# Mutational analysis of a nanobody designed against a bacterial DM2 domain-containing protein

Target, a bacterial DM2 domain-containing protein (possibly a single domain of it): MAETKKKTDGLNRPVQPSPELGAVVGTKPLTRAEVVSAMWAYIKKNSLQDPANKRDILADAKLAKVFGKDKVTMFEMNKLISPHLKPVG

Starting nanobody: EVQVVESGGGLVQPGGSLRLSCAASGFDSSSSTYSMAWYRQAPGNQHERVAIILSGGSTQYPDSVKGRFTISRDNAKNTGYLQMNSLKSEDTAVYYCARHVYYFDTGKDSNYWGQGTQVTVSS

Predicted complex (target, then binder):
């Protein structure tokens, strides 16, 4: 049964965002891939990249609560969201 | 089709003030959102971001201008501003406005840059 063998795949396992991250990506559980996609959708929609350097993400009020600072690189962003995710179950 | 044009530059004495404007045209504000930044470049130097206002209204400034420069915008006029107070000779540069625009209908984004306006601070 395909459902049984695939339901424990760590890449597809849902995670629960913290309240701070939930303000950005939504409060319902989602996969880590969906968190990354939602983060980028939020960044693009709110124009949070430095126009002169798209690798730099500039934190608005919501992201500042997640990052703890005003500017992060794309690499730093992925590192800083990890503590805001808890496995479901 | 979208154009960004700076204005308001000029010659000013140290300690003086100028207000720069950044007007956008060809921009449909009903279907998009944007952030806006001011950069400056003096001859022989790399550009420096001196202000940014994010789509939600948050602003950031480097220490070199914090407390002296204020970015603002009027979304109804598609125009942004940089108020520059307590100007110093080191503020002499060409100032550029840049906008990052996100289009709701297509999900696409674009950057638009003006051609610059000269600010000269000299006695």

The site comprised target residues Lys44 to Asn46 in a helix, the following loop from Ser47 to Lys54, and a neighbouring surface around Leu58, Asp60 and Asp70. The starting nanobody engaged it through all three CDRs and several framework residues. Numbering is sequential along each chain and follows no antibody scheme.

All structures and outcomes were computed predictions, and none was measured experimentally. Each variant was made from, and compared with, the best design at that point, termed the incumbent.

## 1. I52L

The CDR2 mutation I52L weakened the modelled interaction. Ile52 had rested against target Leu58, whereas the variant could not be placed reliably. Since the side chains are isomers, this hydrophobic contact may have depended on branching rather than size.

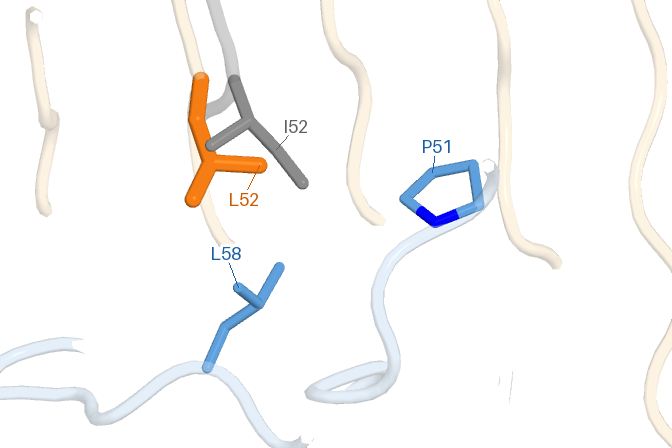
I52L beside target Pro51 and Leu58, with the old side chain gray, the new one orange and target residues blue. These views use one predicted model apiece and draw its polar contacts as dashes; some don't hold up in repeat predictions, and the text doesn't count them.

## 2. F104E and N111S

Together, F104E and N111S in CDR3 had a positive predicted effect, and this variant became the incumbent. Phe104 had only grazed target Lys45, and Glu104 made no persistent contact. Ser111 lost the asparagine's hydrogen bond to the target Pro51 backbone, while nanobody His100 gained packing against target Lys54. An acid may have suited the lysine-rich surroundings, but neither mutation was tested alone.

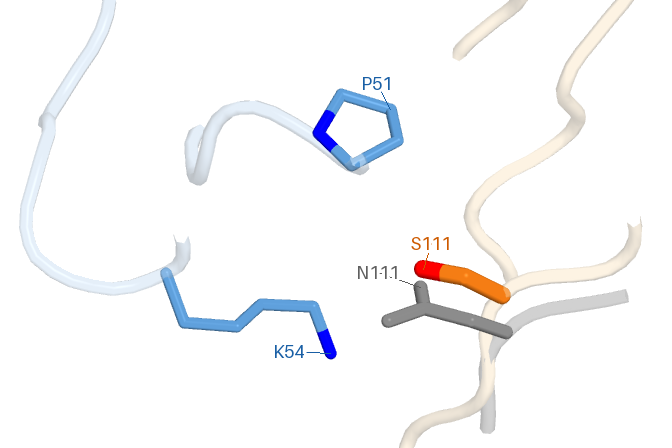
N111S near target Pro51 and Lys54.

## 3. S55W and D109G

Combining S55W in CDR2 with D109G in CDR3 was predicted to be very harmful. Ser55 had hydrogen-bonded to the backbone of target Asn46, and Asp109 had formed salt bridges with target Lys44 and Lys54. No dependable pose emerged, which could reflect added bulk, lost charge or both.

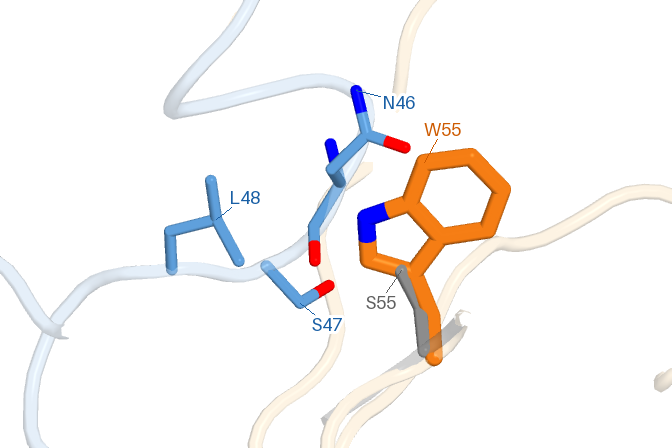
S55W superposed on the earlier pose, with target Asn46, Ser47 and Leu48.

## 4. Q60I and D109E

With Q60I in CDR2 and D109E in CDR3, the modelled interaction became weaker. Ile60 touched target Leu58 and Asp70 but could not reproduce the glutamine's hydrogen bonds to the Ala59 and Asp70 backbone. Glu109 lay against target Lys44 without forming salt bridges, suggesting that these required the aspartate's length as well as its charge.

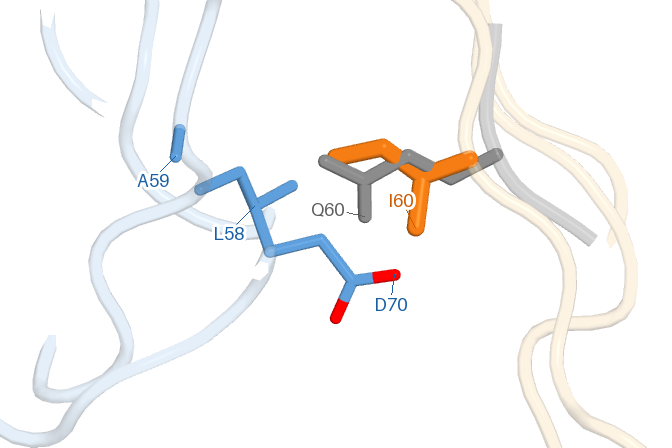
Q60I with target Leu58, Ala59 and Asp70.

## 5. T33Y

T33Y in CDR1 was predicted to be harmless, but offered no clear gain and was not retained. Tyrosine replaced a hydrogen bond to the target Lys45 backbone with packing against that residue, keeping its own backbone bond to Ser47. This packing may have offset the accompanying losses, which included nanobody Ser55's bond to target Asn46.

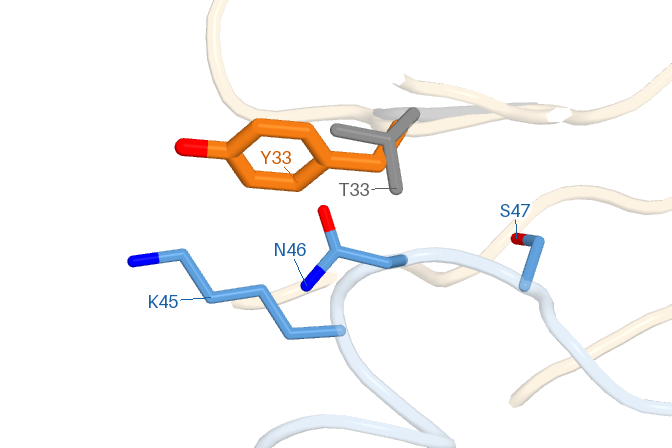
T33Y alongside target Lys45, Asn46 and Ser47.

## 6. S55N and S111M

The predicted effect of S55N with S111M was negative. Asn55 still touched target Asn46 but no longer hydrogen-bonded to its backbone. Met111 packed against target Pro51 and Lys54, which serine had only brushed, while nanobody His100 exchanged Lys54 for Gln49. The added packing apparently did not make up for the losses.

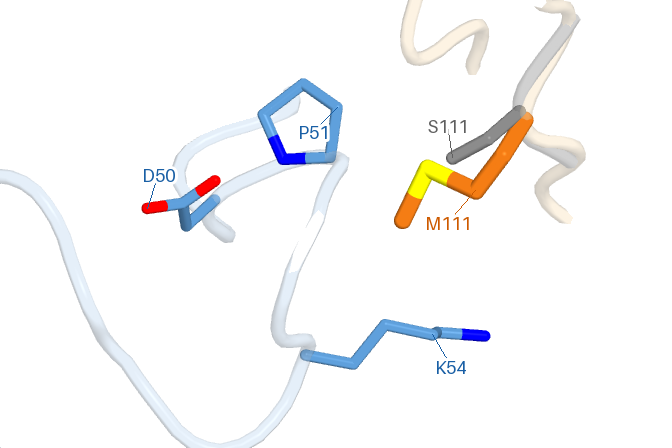
S111M near target Asp50, Pro51 and Lys54.

## 7. L54I and S111N

L54I in CDR2, paired with the reversion S111N, weakened the modelled interaction. Ile54 kept the leucine's contacts with target Leu48 and Asp60 but lost Leu58, perhaps because it branches closer to the backbone. Asn111 packed against target Pro51, while nanobody His100 lost contact with Pro51 and Lys54. Either mutation could have been responsible.

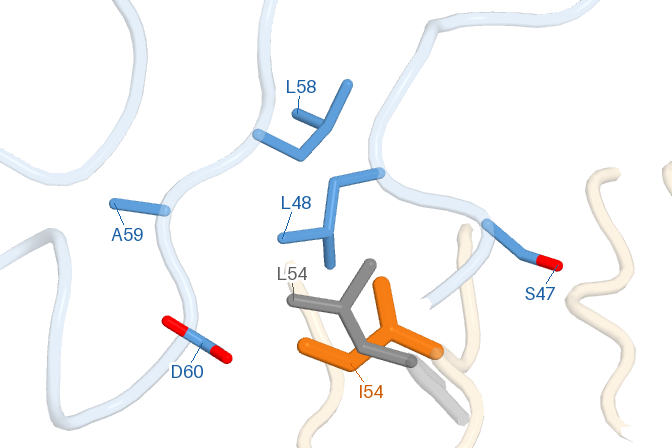
L54I among target Leu48, Leu58 and Asp60.

## 8. S55N and Q60W

The CDR2 pair S55N and Q60W had a strongly negative predicted effect. Ser55 and Gln60 had hydrogen-bonded to the target backbone, the former at Asn46 and the latter at Ala59 and Asp70. A bulky indole may have been incompatible with that arrangement, although the variant's position was too uncertain to tell.

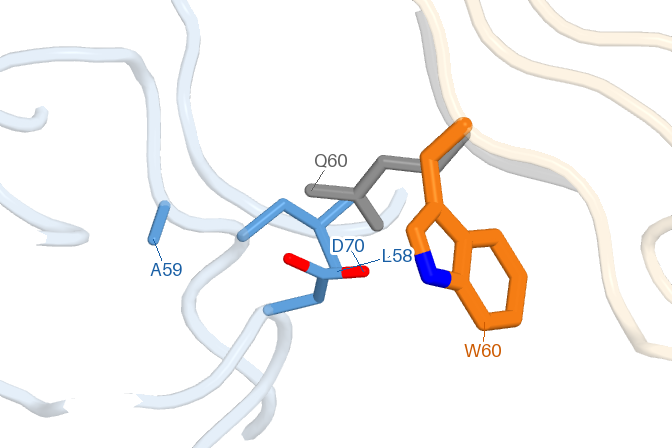
Q60W overlaid on the earlier pose, with target Leu58, Ala59 and Asp70.

## 9. T33R and D109K

Introducing T33R and D109K made the modelled interaction much weaker, leaving no well-defined binding mode. Thr33 had bonded to the target Lys45 backbone, and Asp109 had paired with Lys44 and Lys54. Both replacements brought positive charge toward these lysines, making repulsion a plausible cause.

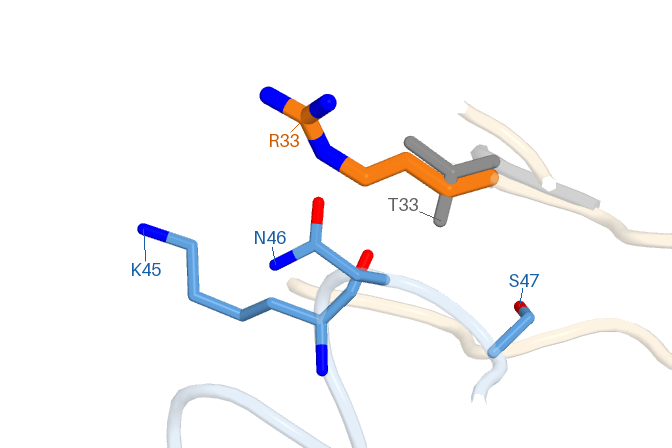
T33R superposed on the earlier pose, with target Lys45, Asn46 and Ser47.

## 10. Y102L

Y102L in CDR3 was predicted to be very harmful. Tyr102 had lain against target Lys44 and Lys45, and with leucine the complex was poorly defined. A flat aromatic ring probably supported the lysines' hydrocarbon stems better than a branched aliphatic group could.

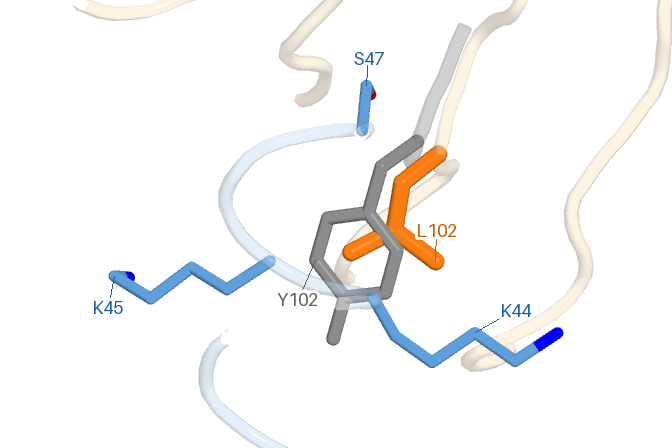
Y102L next to target Lys44, Lys45 and Ser47.

## 11. S35N

S35N in CDR1 strengthened the modelled interaction and was carried forward. Asn35 preserved the serine's hydrogen bond to the target Ser47 backbone, added another to the Gln49 backbone and packed against Pro51. The longer amide appeared to reach more of this loop. Elsewhere, nanobody Ser111 gained a bond to the Pro51 backbone, although His100 lost its backbone bond to Ser47.

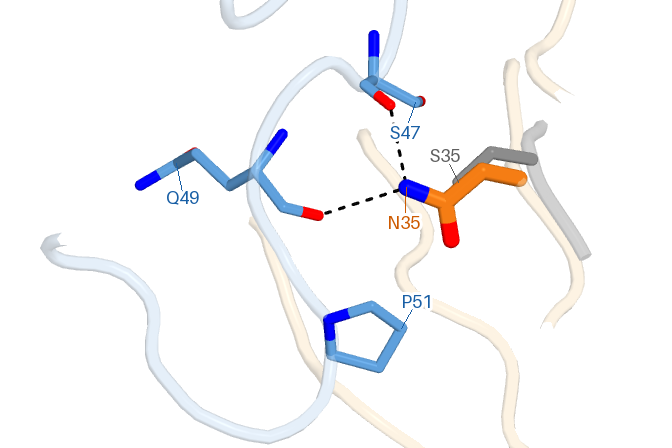
S35N with target Ser47, Gln49 and Pro51.

## 12. L54W and Y102W

For L54W with Y102W, the predicted effect was strongly negative. Leu54 had sat among target Leu48, Leu58 and Asp60, and Tyr102 against Lys44 and Lys45. Tryptophan may have been too large at either position, but no trustworthy pose was available to show this.

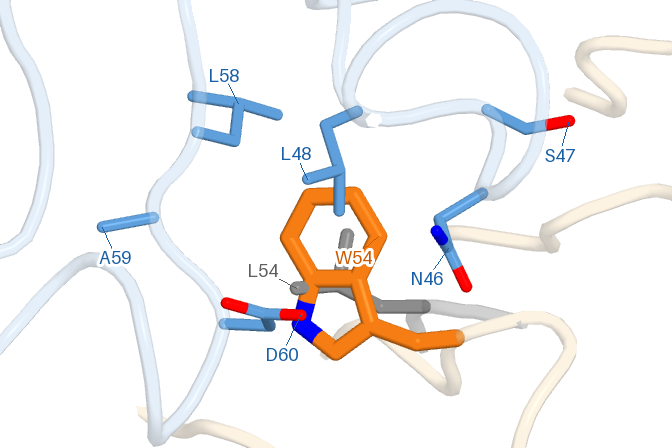
L54W near target Leu48, Leu58 and Asp60.

## 13. S55Q and Y102E

The variant carrying S55Q and Y102E showed a much weaker modelled interaction and could not be positioned with confidence. Ser55 had bonded to target Asn46, and Tyr102 had packed against Lys44 and Lys45. By analogy with Y102L, loss of the ring was the likelier cause, despite the glutamate's complementary charge.

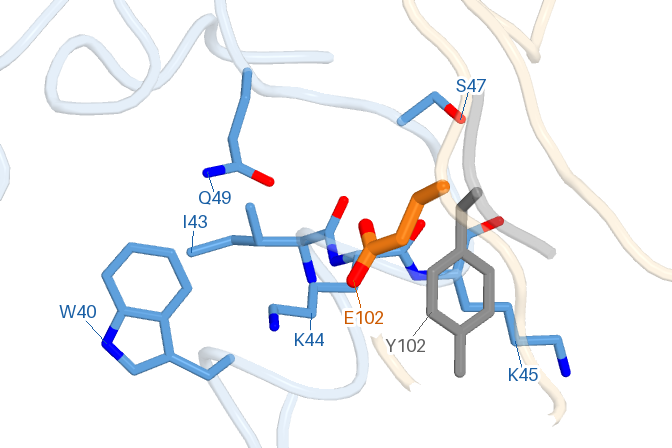
Y102E overlaid on the earlier pose, with target residues including Lys44 and Lys45.

## 14. Y102F and S111T

Y102F with S111T left the modelled interaction essentially unchanged, and the incumbent stayed. Phe102 maintained the packing against target Lys44 and Lys45, suggesting that the ring mattered more than the hydroxyl. Thr111 still touched target Pro51 but lost the hydrogen bond to its backbone.

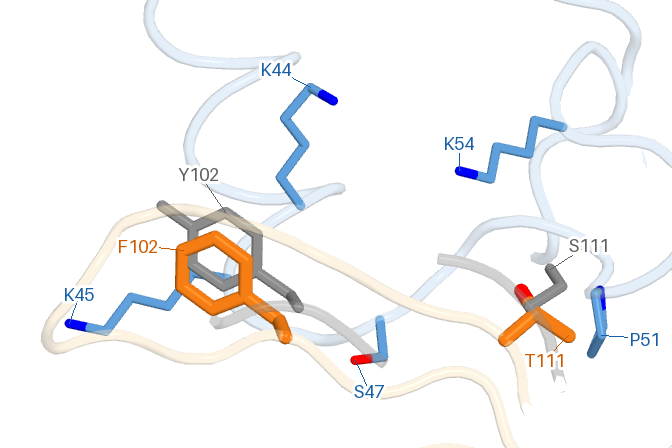
Y102F and S111T with target Lys44, Lys45, Pro51 and Lys54.

## 15. T33Y and S55Q

T33Y and S55Q were jointly predicted to be helpful, and both entered the incumbent. Tyr33 traded the threonine's side-chain hydrogen bonds for packing against target Lys45, which nanobody Tyr102 relinquished. Gln55 packed against target Asn46 and bonded to it backbone to backbone, replacing the serine's side-chain bond. T33Y alone had been neutral, but that was before S35N, so the gain could not be assigned to S55Q alone.

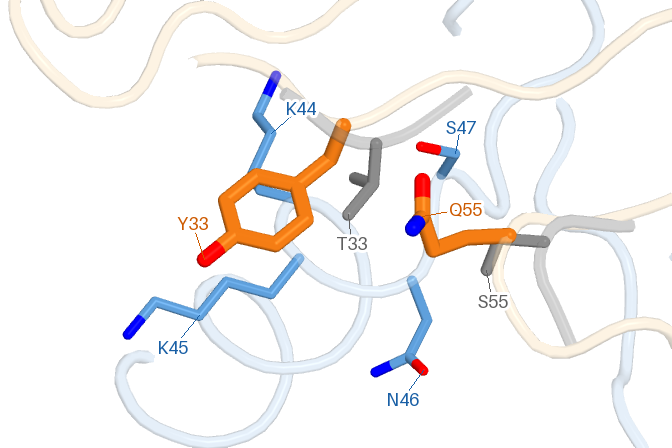
T33Y and S55Q along target Lys44 to Ser47.

## 16. D109T

D109T had a large negative predicted effect. Neutral threonine could not replace the aspartate's salt bridges to target Lys44 and Lys54, and no reliable complex was obtained. This single mutation gave the clearest evidence that the carboxylate helped anchor CDR3.

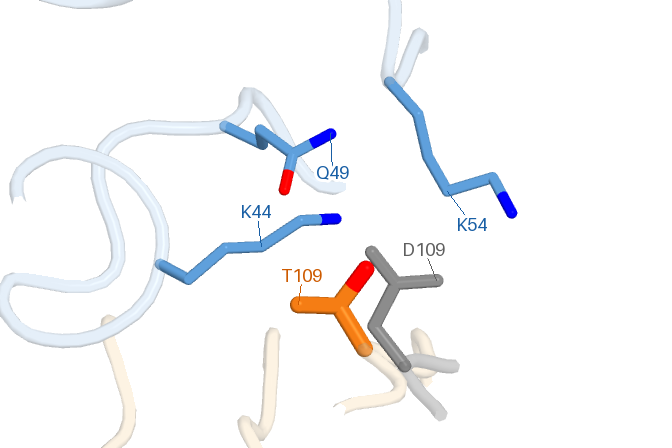
D109T superposed on the earlier pose, with target Lys44, Gln49 and Lys54.

## 17. N35Y

After N35Y, the modelled interaction was far weaker. Asn35 had fitted against target Ser47 and Pro51 while bonding to the Ser47 and Gln49 backbone. The variant's placement was uncertain, possibly because tyrosine was too large for that space.

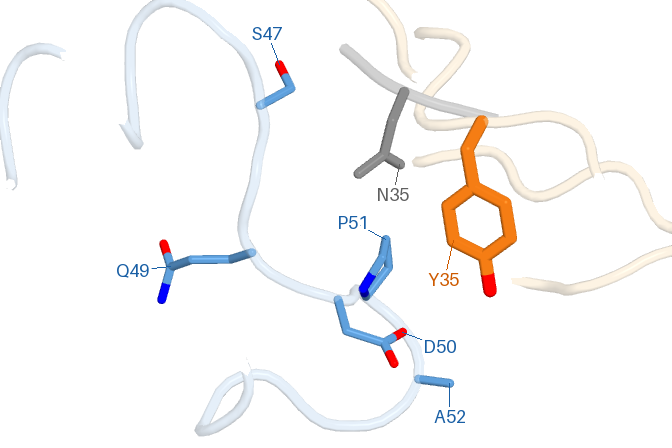
N35Y beside target Ser47, Gln49 and Pro51.

## 18. L54W

On its own, L54W was predicted to be very harmful. Trp54 kept the contacts with target Leu48, Leu58 and Asp60 and added Ala59. However, nanobody Ile52 lost its packing against Leu58, and Gln60 its bond to the target Asp70 backbone. The larger ring seemed to gain contact at its neighbours' expense.

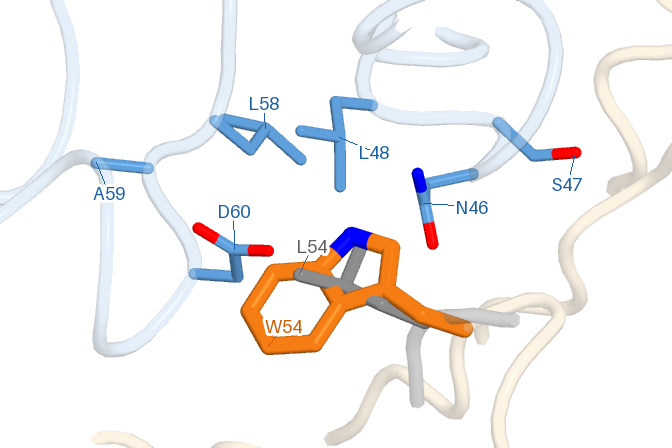
L54W among target Leu48, Leu58, Ala59 and Asp60.

## Final design and target preferences

The best design was variant 15, carrying T33Y, S35N, S55Q, F104E and N111S. Its modelled interaction was much stronger than that of the starting nanobody, although the interface was predicted with only moderate confidence.

Final nanobody: EVQVVESGGGLVQPGGSLRLSCAASGFDSSSSYYNMAWYRQAPGNQHERVAIILQGGSTQYPDSVKGRFTISRDNAKNTGYLQMNSLKSEDTAVYYCARHVYYEDTGKDSSYWGQGTQVTVSS

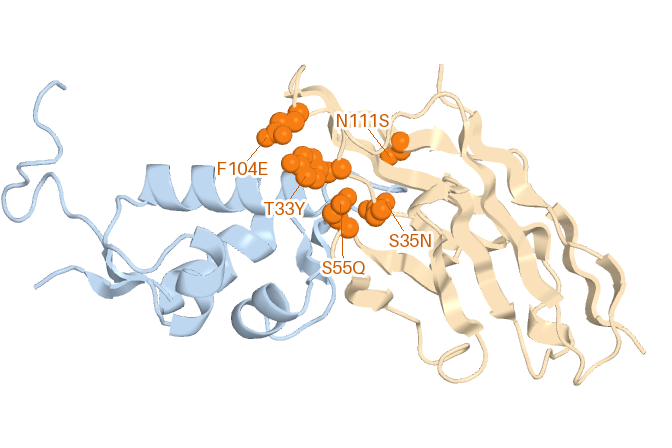
The final complex, with the target pale blue, the nanobody pale orange and side chains that differ from the start as orange spheres.

Opposite the target's lysines, the predictions favored acidic and aromatic residues: aspartate at nanobody position 109 and tyrosine or phenylalanine at 102. In the final model, Tyr33 also packed against target Lys45, and Glu104 formed a salt bridge with it. Along the target's exposed backbone, they favored polar residues, most clearly Asn35, with Gln55, Gln60 and Ser111 supported only by paired mutations. Around target Leu48 and Leu58, the preferred side chains were the aliphatic Ile52 and Leu54. Framework Tyr39 and Arg49 engaged target Asp50 but were never varied.

The predictions argued against large aromatics at positions 35 and 54, removing the ring at 102 and replacing Asp109. Even an isomer at 52 was disfavored, suggesting that this site required closely matched side-chain shape as well as complementary charge.